Side-chain requirements of a minibinder against a Sphingomonas EthD domain protein

The site on this EthD domain-containing protein from Sphingomonas posed a problem of mixed chemistry. A binder had to cover methionines, valines and alanines spread over helices and strands, while also accommodating the charged side chains and exposed backbone of neighbouring loops. All structures and outcomes described here are computational predictions, and none was measured in the laboratory.

Target sequence: MIVVSVMYGPDARFDEDYYLATHMPLVRERWHGLLSDARVLKGLPAPDGAKPAYQIMAELTFPSPAELQQAMGGPHAAEIMADIANFTDARPVMQVSSLID

Starting binder sequence: SERAALNLVDFYLLIGIAFLRMGIPPDAEAFARRIAELTPDAETLRRYIDDAIEHFREVQRRQYGDRADELIREYEEFAREVERRAREELRRRQ

This is the structural model for those sequences.
């Protein structure tokens, strides 16, 4: 399985309500035949109150590289990326990983 | 919007380099075609590719320091190849 991590730094405006109520449902609906899972993680502050490296992380799981390529080459990628401006001013940091278990 | 286009360029290049490093051939022609659709001309295309490379460099240097240099070089080489293909696509559409 291939996992795409989409991560947002701690200092930018981030509208969590919009993200959870609108953006993530949009992603799940538009890519429902391609995603095998989609999870949202909220970064916790350190014990001393320091901000986490990322305030929000999405973990988008695809069954294989083929589904990921199909999602990005398909008709919905532009709409999904355009929606980012509606919840944050951050430029997302992204990473592609393989599940190893 | 320009932000959406930049985010897509980042994502296409990231997927491509990740696939290459896993030994999986990315569909570079498809990615280049999609990037060409996002850019009205070669000057904008160059600017978007340059911006994606700089963003990747900043992220990688912050996390890994000098250990990121080889990966950054590979990313840049791949990004320029995608740019070359996208530039050809733009010319064919004129």
């Amino acid at each position: 399985m291939i996992v795409v991590s989409v991560m947002y730094g701690p200092d930018a405006r981030f509208d969590e309500d919009y993200y959870l109520a609108t953006h993530m449902p949009l992603v799940r609906e538009r890519w429902h035949g391609l995603l095998s899972d989609a999870r949202v993680l909220k970064g916790l502050p350190a014990p001393d109150g320091a901000k986490p490296a990322y305030q929000i992380m999405a973990e988008l799981t695809f069954p294989s590289p083929a589904e990921l390529q199909q999602a990005m080459g398909g008709p919905h990628a532009a709409e999904i990326m355009a929606d980012i401006a509606n919840f944050t001013d951050a430029r997302p940091v992204m990473q592609v990983s393989s599940l190893i278990d | 919007s320009e932000r959406a286009a930049l985010n897509l360029v980042d994502f296409y290049l990231l997927i491509g380099i990740a696939f290459l490093r896993m030994g999986i051939p990315p569909d570079a022609e498809a990615f280049a075609r999609r990037i060409a659709e996002l850019t009205p001309d070669a000057e904008t295309l160059r600017r978007y590719i340059d911006d994606a490379i700089e963003h990747f460099r900043e992220v990688q240097r912050r996390q890994y320091g000098d250990r990121a240099d080889e990966l950054i070089r590979e990313y840049e080489e791949f990004a320029r190849e995608v740019e070359r293909r996208a530039r050809e696509e733009l010319r064919r559409r004129q």

The 94-residue helical binder laid its first helix across the site, with its third helix beside target residues Arg91 to Val93. Each design was built from, and compared with, the current lead, initially the starting binder. All mutations refer to the binder.

Leu8Phe, in the first helix, was predicted to impair binding. The phenylalanine met the same target residues as the leucine, Ala77, Ala78 and Met81, while binder Asn7 lost target Pro92 and binder Phe31 lost target Gln69. The ring may have been too bulky for this shallow helical surface.

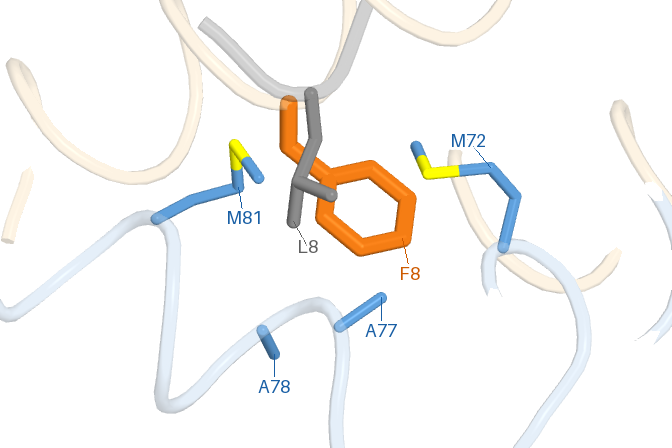
Leu8Phe beside target Met72, Ala77, Ala78 and Met81, with the old side chain in gray, the new one in orange and target residues in blue. Dashes in these pictures mark polar contacts in a single prediction; the text goes by what most predictions agree on, which may be fewer bonds.

His55Phe, in the third helix, came out ahead in the prediction and became the current lead. The histidine had rested against target Arg91 and hydrogen-bonded to the backbone of Pro92; phenylalanine kept only the arginine contact. Elsewhere, binder Phe11 exchanged target Val4 for Trp31. A nonpolar ring may have covered the long arginine side chain well enough to outweigh the lost bond.

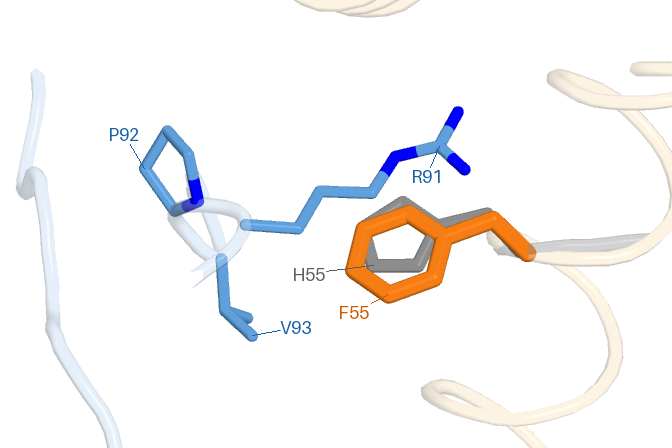
His55Phe with target Arg91, Pro92 and Val93.

Asp10Gln left predicted binding about the same and was not retained. In the first helix, the aspartate's salt bridge to target Arg91 gave way to hydrogen bonds with that arginine and the Pro92 backbone. Neutral polar contacts apparently could stand in for the charge pair here.

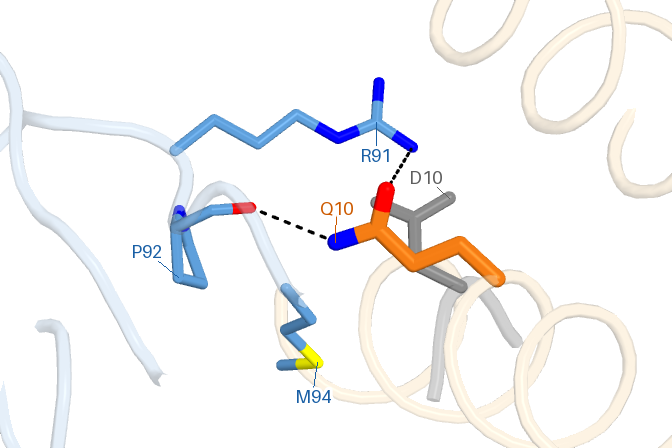
Asp10Gln with target Arg91, Pro92 and Met94.

Glu89His was predicted to be harmless but brought no advantage, so the current lead stood. Neither side chain at this fourth-helix position made steady contact with the target, consistent with the indifference to charge.

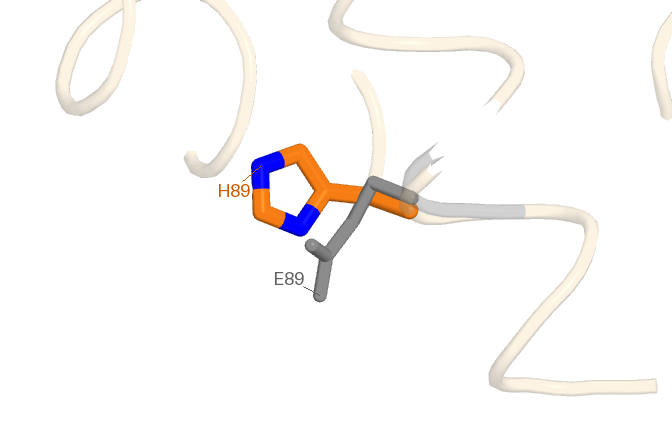
Glu89His, with no target residue close enough to be drawn.

With Arg62Lys, predicted binding was again essentially unchanged, and the mutation was dropped. The exchange preserved a positive charge in the third helix, where neither residue engaged the target consistently.

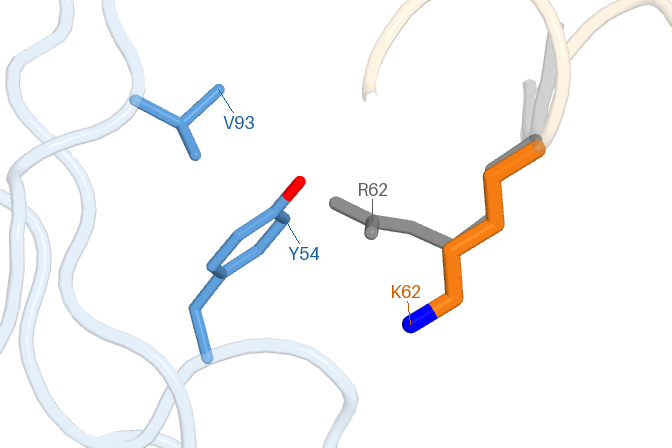
Arg62Lys with target Tyr54 and Val93.

Arg34Glu/Gln63Glu came out level with the current lead in the prediction and was set aside. Position 34, in the second helix, lost its hydrogen bond to the backbone of target Gly73. Position 63, in the third, went from grazing target Tyr54 to hydrogen-bonding with it. The changes may have cancelled, or both may have mattered little.

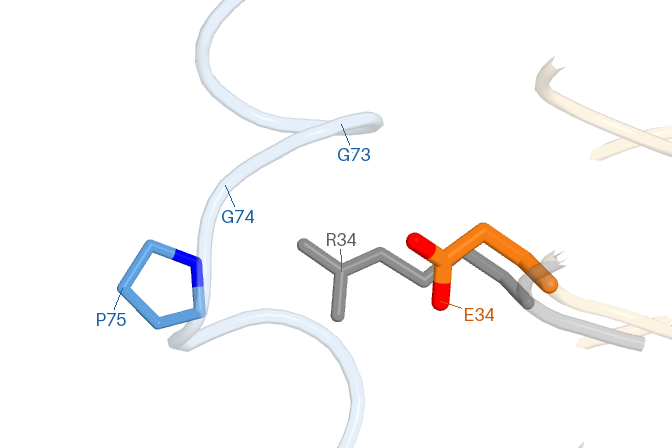
Arg34Glu with target Gly73, Gly74 and Pro75.

Predicted binding was weaker with Arg3His/Leu8Phe. Arg3, near the start of the first helix, had no steady target contact in the current lead, and histidine only brushed the target around Ile84 to Ala90. Phe8 again kept the leucine's partners, while binder Asn7 lost target Met81. Leu8Phe could have accounted for the decline, given its result alone.

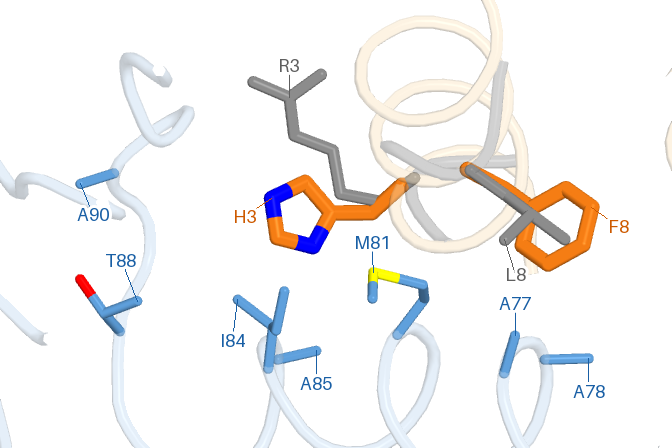
Arg3His/Leu8Phe with target Ala77, Ala78, Met81, Ile84, Ala85, Thr88 and Ala90.

Arg3Tyr/Asp51Glu fell behind in the prediction. Tyrosine gained contact with target Ile84 and Ala85 and a hydrogen bond to the Ala90 backbone. In the third helix, however, the salt bridge from Asp51 to target Arg91 dwindled to a marginal contact. Glutamate's extra methylene may have misplaced the charge, although the two mutations were not separated.

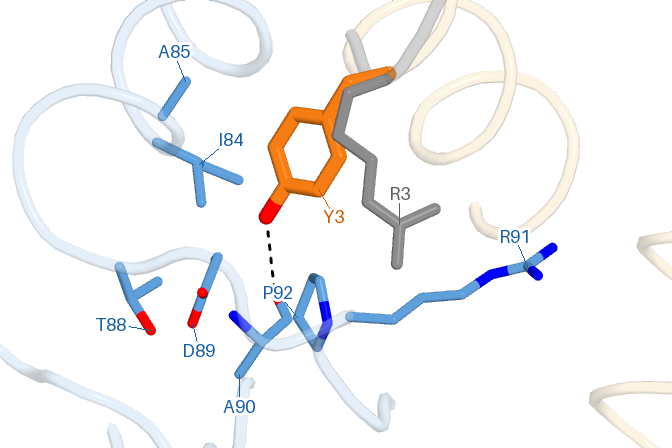
Arg3Tyr with target Ile84, Ala85 and the loop from Thr88 to Pro92.

Ile15Leu/Val59Ala was predicted to be harmful. Position 15, in the first helix, still touched target Leu68 and Met72, and position 59, in the third, still touched target Val93. These unchanged partners did not explain the result, though altered branching or the smaller alanine could have loosened the fit.

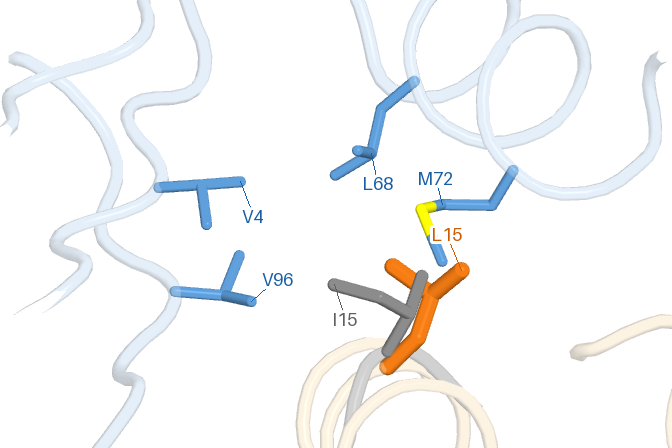
Ile15Leu with target Val4, Leu68, Met72 and Val96.

Arg34Ser made no appreciable difference to predicted binding and was not kept. The short serine gave up the arginine's hydrogen bond to the backbone of target Gly73, suggesting that this peripheral bond was dispensable.

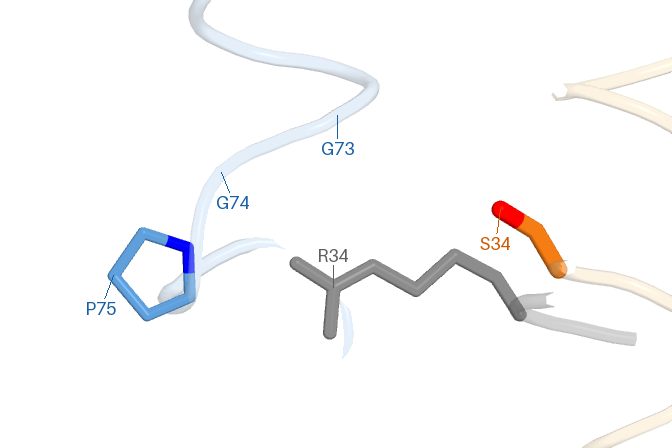
Arg34Ser with target Gly73, Gly74 and Pro75.

Arg3Ile/Phe11Tyr was predicted to impair binding severely. Position 3 had no steady contact before or after. Phe11, in the middle of the first helix, had nestled among target Trp31, Met72, Met81 and Met94; tyrosine kept the methionines but exchanged Trp31 for Val6. Binder Leu14 also lost target Gln95 and Val96. Burying a hydroxyl in such a nonpolar pocket was the likeliest cause, although Phe11Tyr was not examined alone.

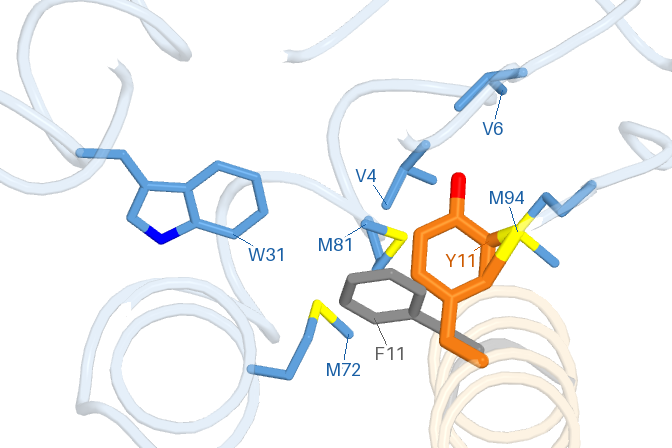
Phe11Tyr with target Val4, Val6, Trp31, Met72, Met81 and Met94.

Leu14Phe was neutral in the prediction, leaving the current lead in place. Like leucine, the ring lay along target Met94, Gln95 and Val96. This first-helix position appeared to have room for extra bulk but nothing to gain from it.

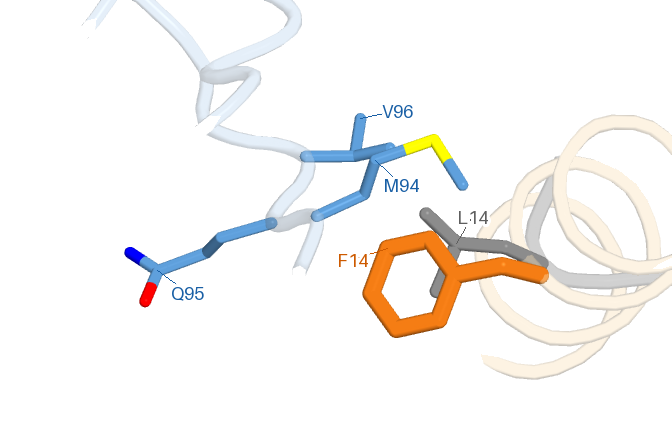
Leu14Phe with target Met94, Gln95 and Val96.

Leu14His likewise left predicted binding roughly where it was. The more polar histidine retained only target Met94, which implied that reaching Gln95 and Val96 from this position was not essential.

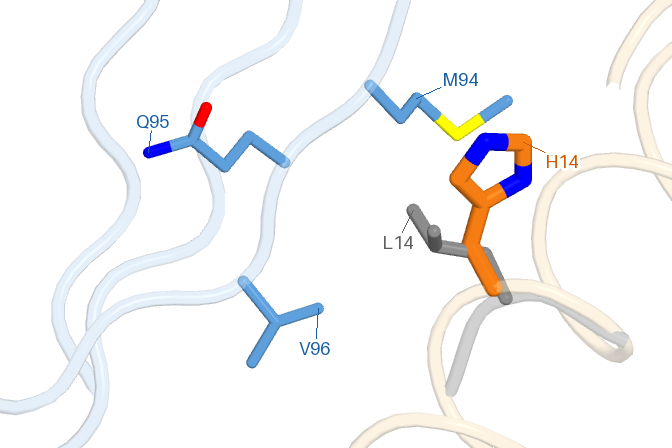
Leu14His with target Met94, Gln95 and Val96.

For Leu14Gln/Pro25Leu, the prediction showed neither gain nor loss, and the pair was not adopted. Glutamine also let go of target Gln95 and Val96, but touched Met94 and hydrogen-bonded to its backbone, as an amide can at an exposed strand edge. In the loop after the first helix, leucine lost the proline's faint contact with target Gln69.

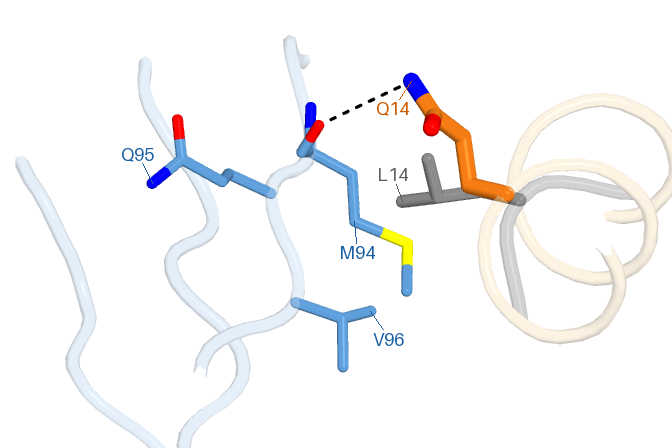
Leu14Gln with target Met94, Gln95 and Val96.

Ile15Thr/Phe19Leu was predicted to bind about as well as the current lead and was not carried forward. Threonine preserved the contacts with target Leu68 and Met72, perhaps because it shares isoleucine's beta-branched shape. Near the end of the first helix, Leu19 kept target Pro65 and Gln69 but no longer reached Leu68.

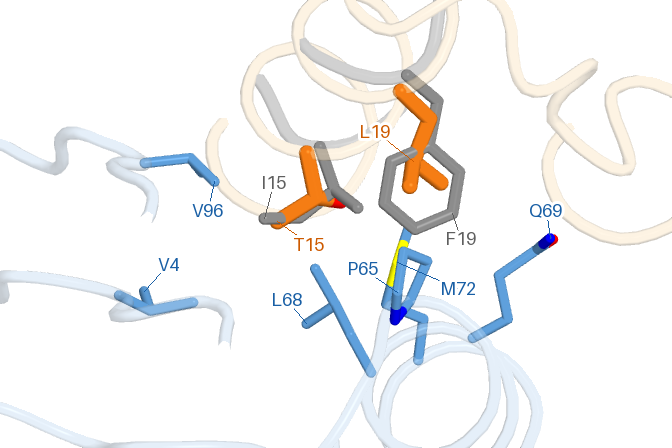
Ile15Thr/Phe19Leu with target Val4, Pro65, Leu68, Gln69, Met72 and Val96.

Leu14Thr/Phe19Leu was predicted to improve binding, and both mutations entered the current lead. Of their earlier target partners, position 14 kept only Met94 and position 19 only Gln69. Meanwhile, binder Ile15 gained target Val4 and Val96, and binder Asn7 exchanged target Pro92 for Ile84. The smaller side chains may have let the helix settle more closely around Ile15, but neither mutation could be credited individually.

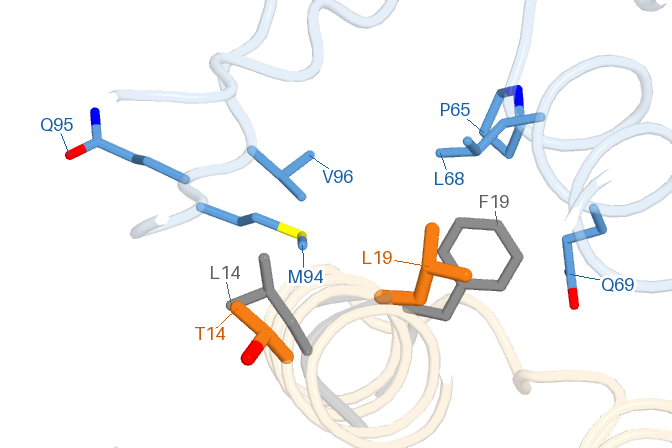
Leu14Thr/Phe19Leu with target Pro65, Leu68, Gln69, Met94, Gln95 and Val96.

Leu8Phe/Asp10Gln came out far behind in the prediction. Phe8 kept the leucine's partners, and Gln10 again replaced the salt bridge with hydrogen bonds to target Arg91 and Pro92. Nearby, binder Asn7 lost target Met81 and Ile84, and binder Phe11 lost target Trp31. The bulky ring may have been harder to accommodate without the charge pair, though the lead had also changed since each mutation was tried alone.

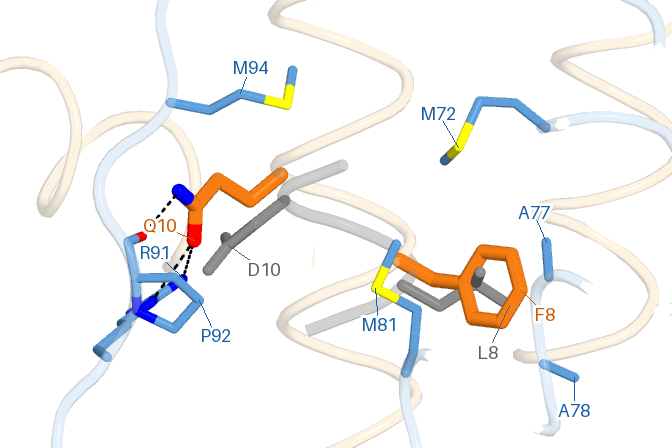
Leu8Phe/Asp10Gln with target Met72, Ala77, Ala78, Met81, Arg91, Pro92 and Met94.

Leu6Phe/Ile24Phe gave weaker predicted binding. Position 6, in the first helix, had no steady target contact with either residue. In the following loop, Phe24 added target Ala66 and Gln69 to the isoleucine's contact with Pro65, but the backbone of binder Pro25 lost its hydrogen bond to target Gln69. The ring may have displaced the loop, although an effect of Phe6 could not be excluded.

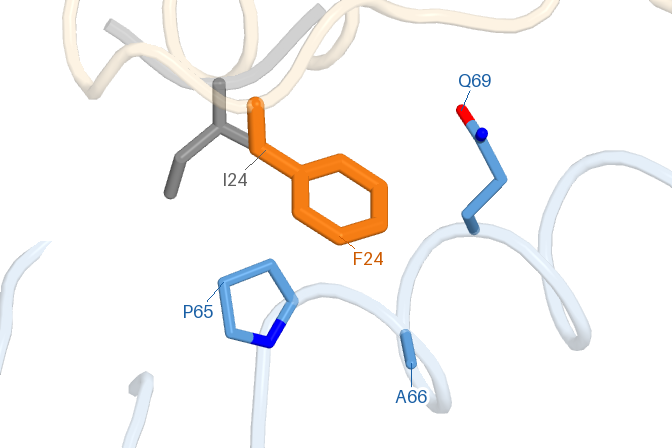
Ile24Phe with target Pro65, Ala66 and Gln69.

Arg3His/Phe55Tyr was predicted to be harmful. In this lead, Arg3 touched target Ala85 and Asp89 and hydrogen-bonded to the backbones of Thr88 and Ala90; the shorter histidine retained only Ala85. Tyr55 stayed against target Arg91 and added a bond to its backbone, while binder Phe11 lost target Trp31 and binder Ile15 lost target Val96. Either the missing arginine contacts or the added hydroxyl could have been responsible.

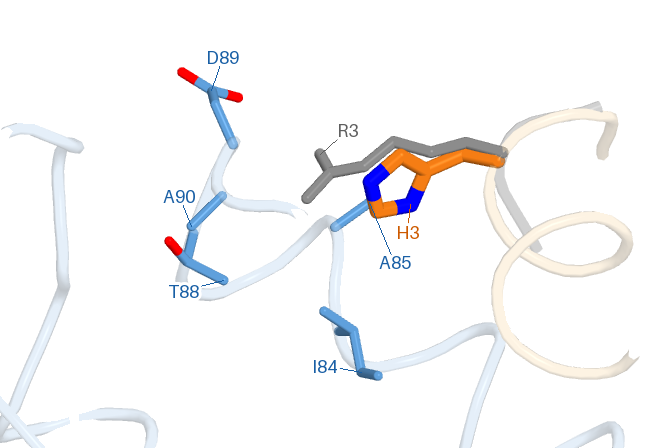
Arg3His with target Ile84, Ala85, Thr88, Asp89 and Ala90.

The best design overall was Leu14Thr/Phe19Leu/His55Phe. Its predicted binding was much stronger than that of the starting binder, and its interface was modelled with confidence.

Final binder sequence: SERAALNLVDFYLTIGIALLRMGIPPDAEAFARRIAELTPDAETLRRYIDDAIEFFREVQRRQYGDRADELIREYEEFAREVERRAREELRRRQ

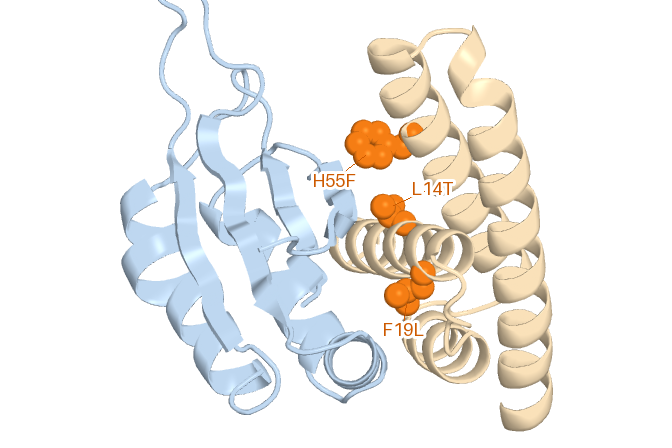
The final complex, with the target in pale blue, the binder in pale orange and the side chains that differ from the start as orange spheres.

For this target, the predictions favored a closely fitted nonpolar face on the binder's first helix. It comprised Phe11 in the pocket formed by target Trp31 and the methionines, Leu8 against target Ala77, Ala78 and Met81, and a beta-branched residue, isoleucine in the best design, at position 15 against target Leu68 and Met72. Position 14 tolerated varied chemistry, and the compact Thr14 and Leu19 were favored as a pair. Around target Arg91, the preferred binder residues were Phe55, Asp51 and a salt-bridging or hydrogen-bonding side chain at position 10. Binder Arg3 reached the same target loop, though not in every model, and the substitutions tried at positions 34, 62 and 89 mattered little.

The predictions argued most directly against phenylalanine at binder position 8. On the less certain evidence of paired mutations, they also disfavored a hydroxyl on the ring at position 11, a longer acid at 51, a bulky ring at 24, and leucine at 15 combined with alanine at 59. Added contacts or hydrogen bonds did not reliably strengthen predicted binding, and the fit of the existing nonpolar face appeared to matter more.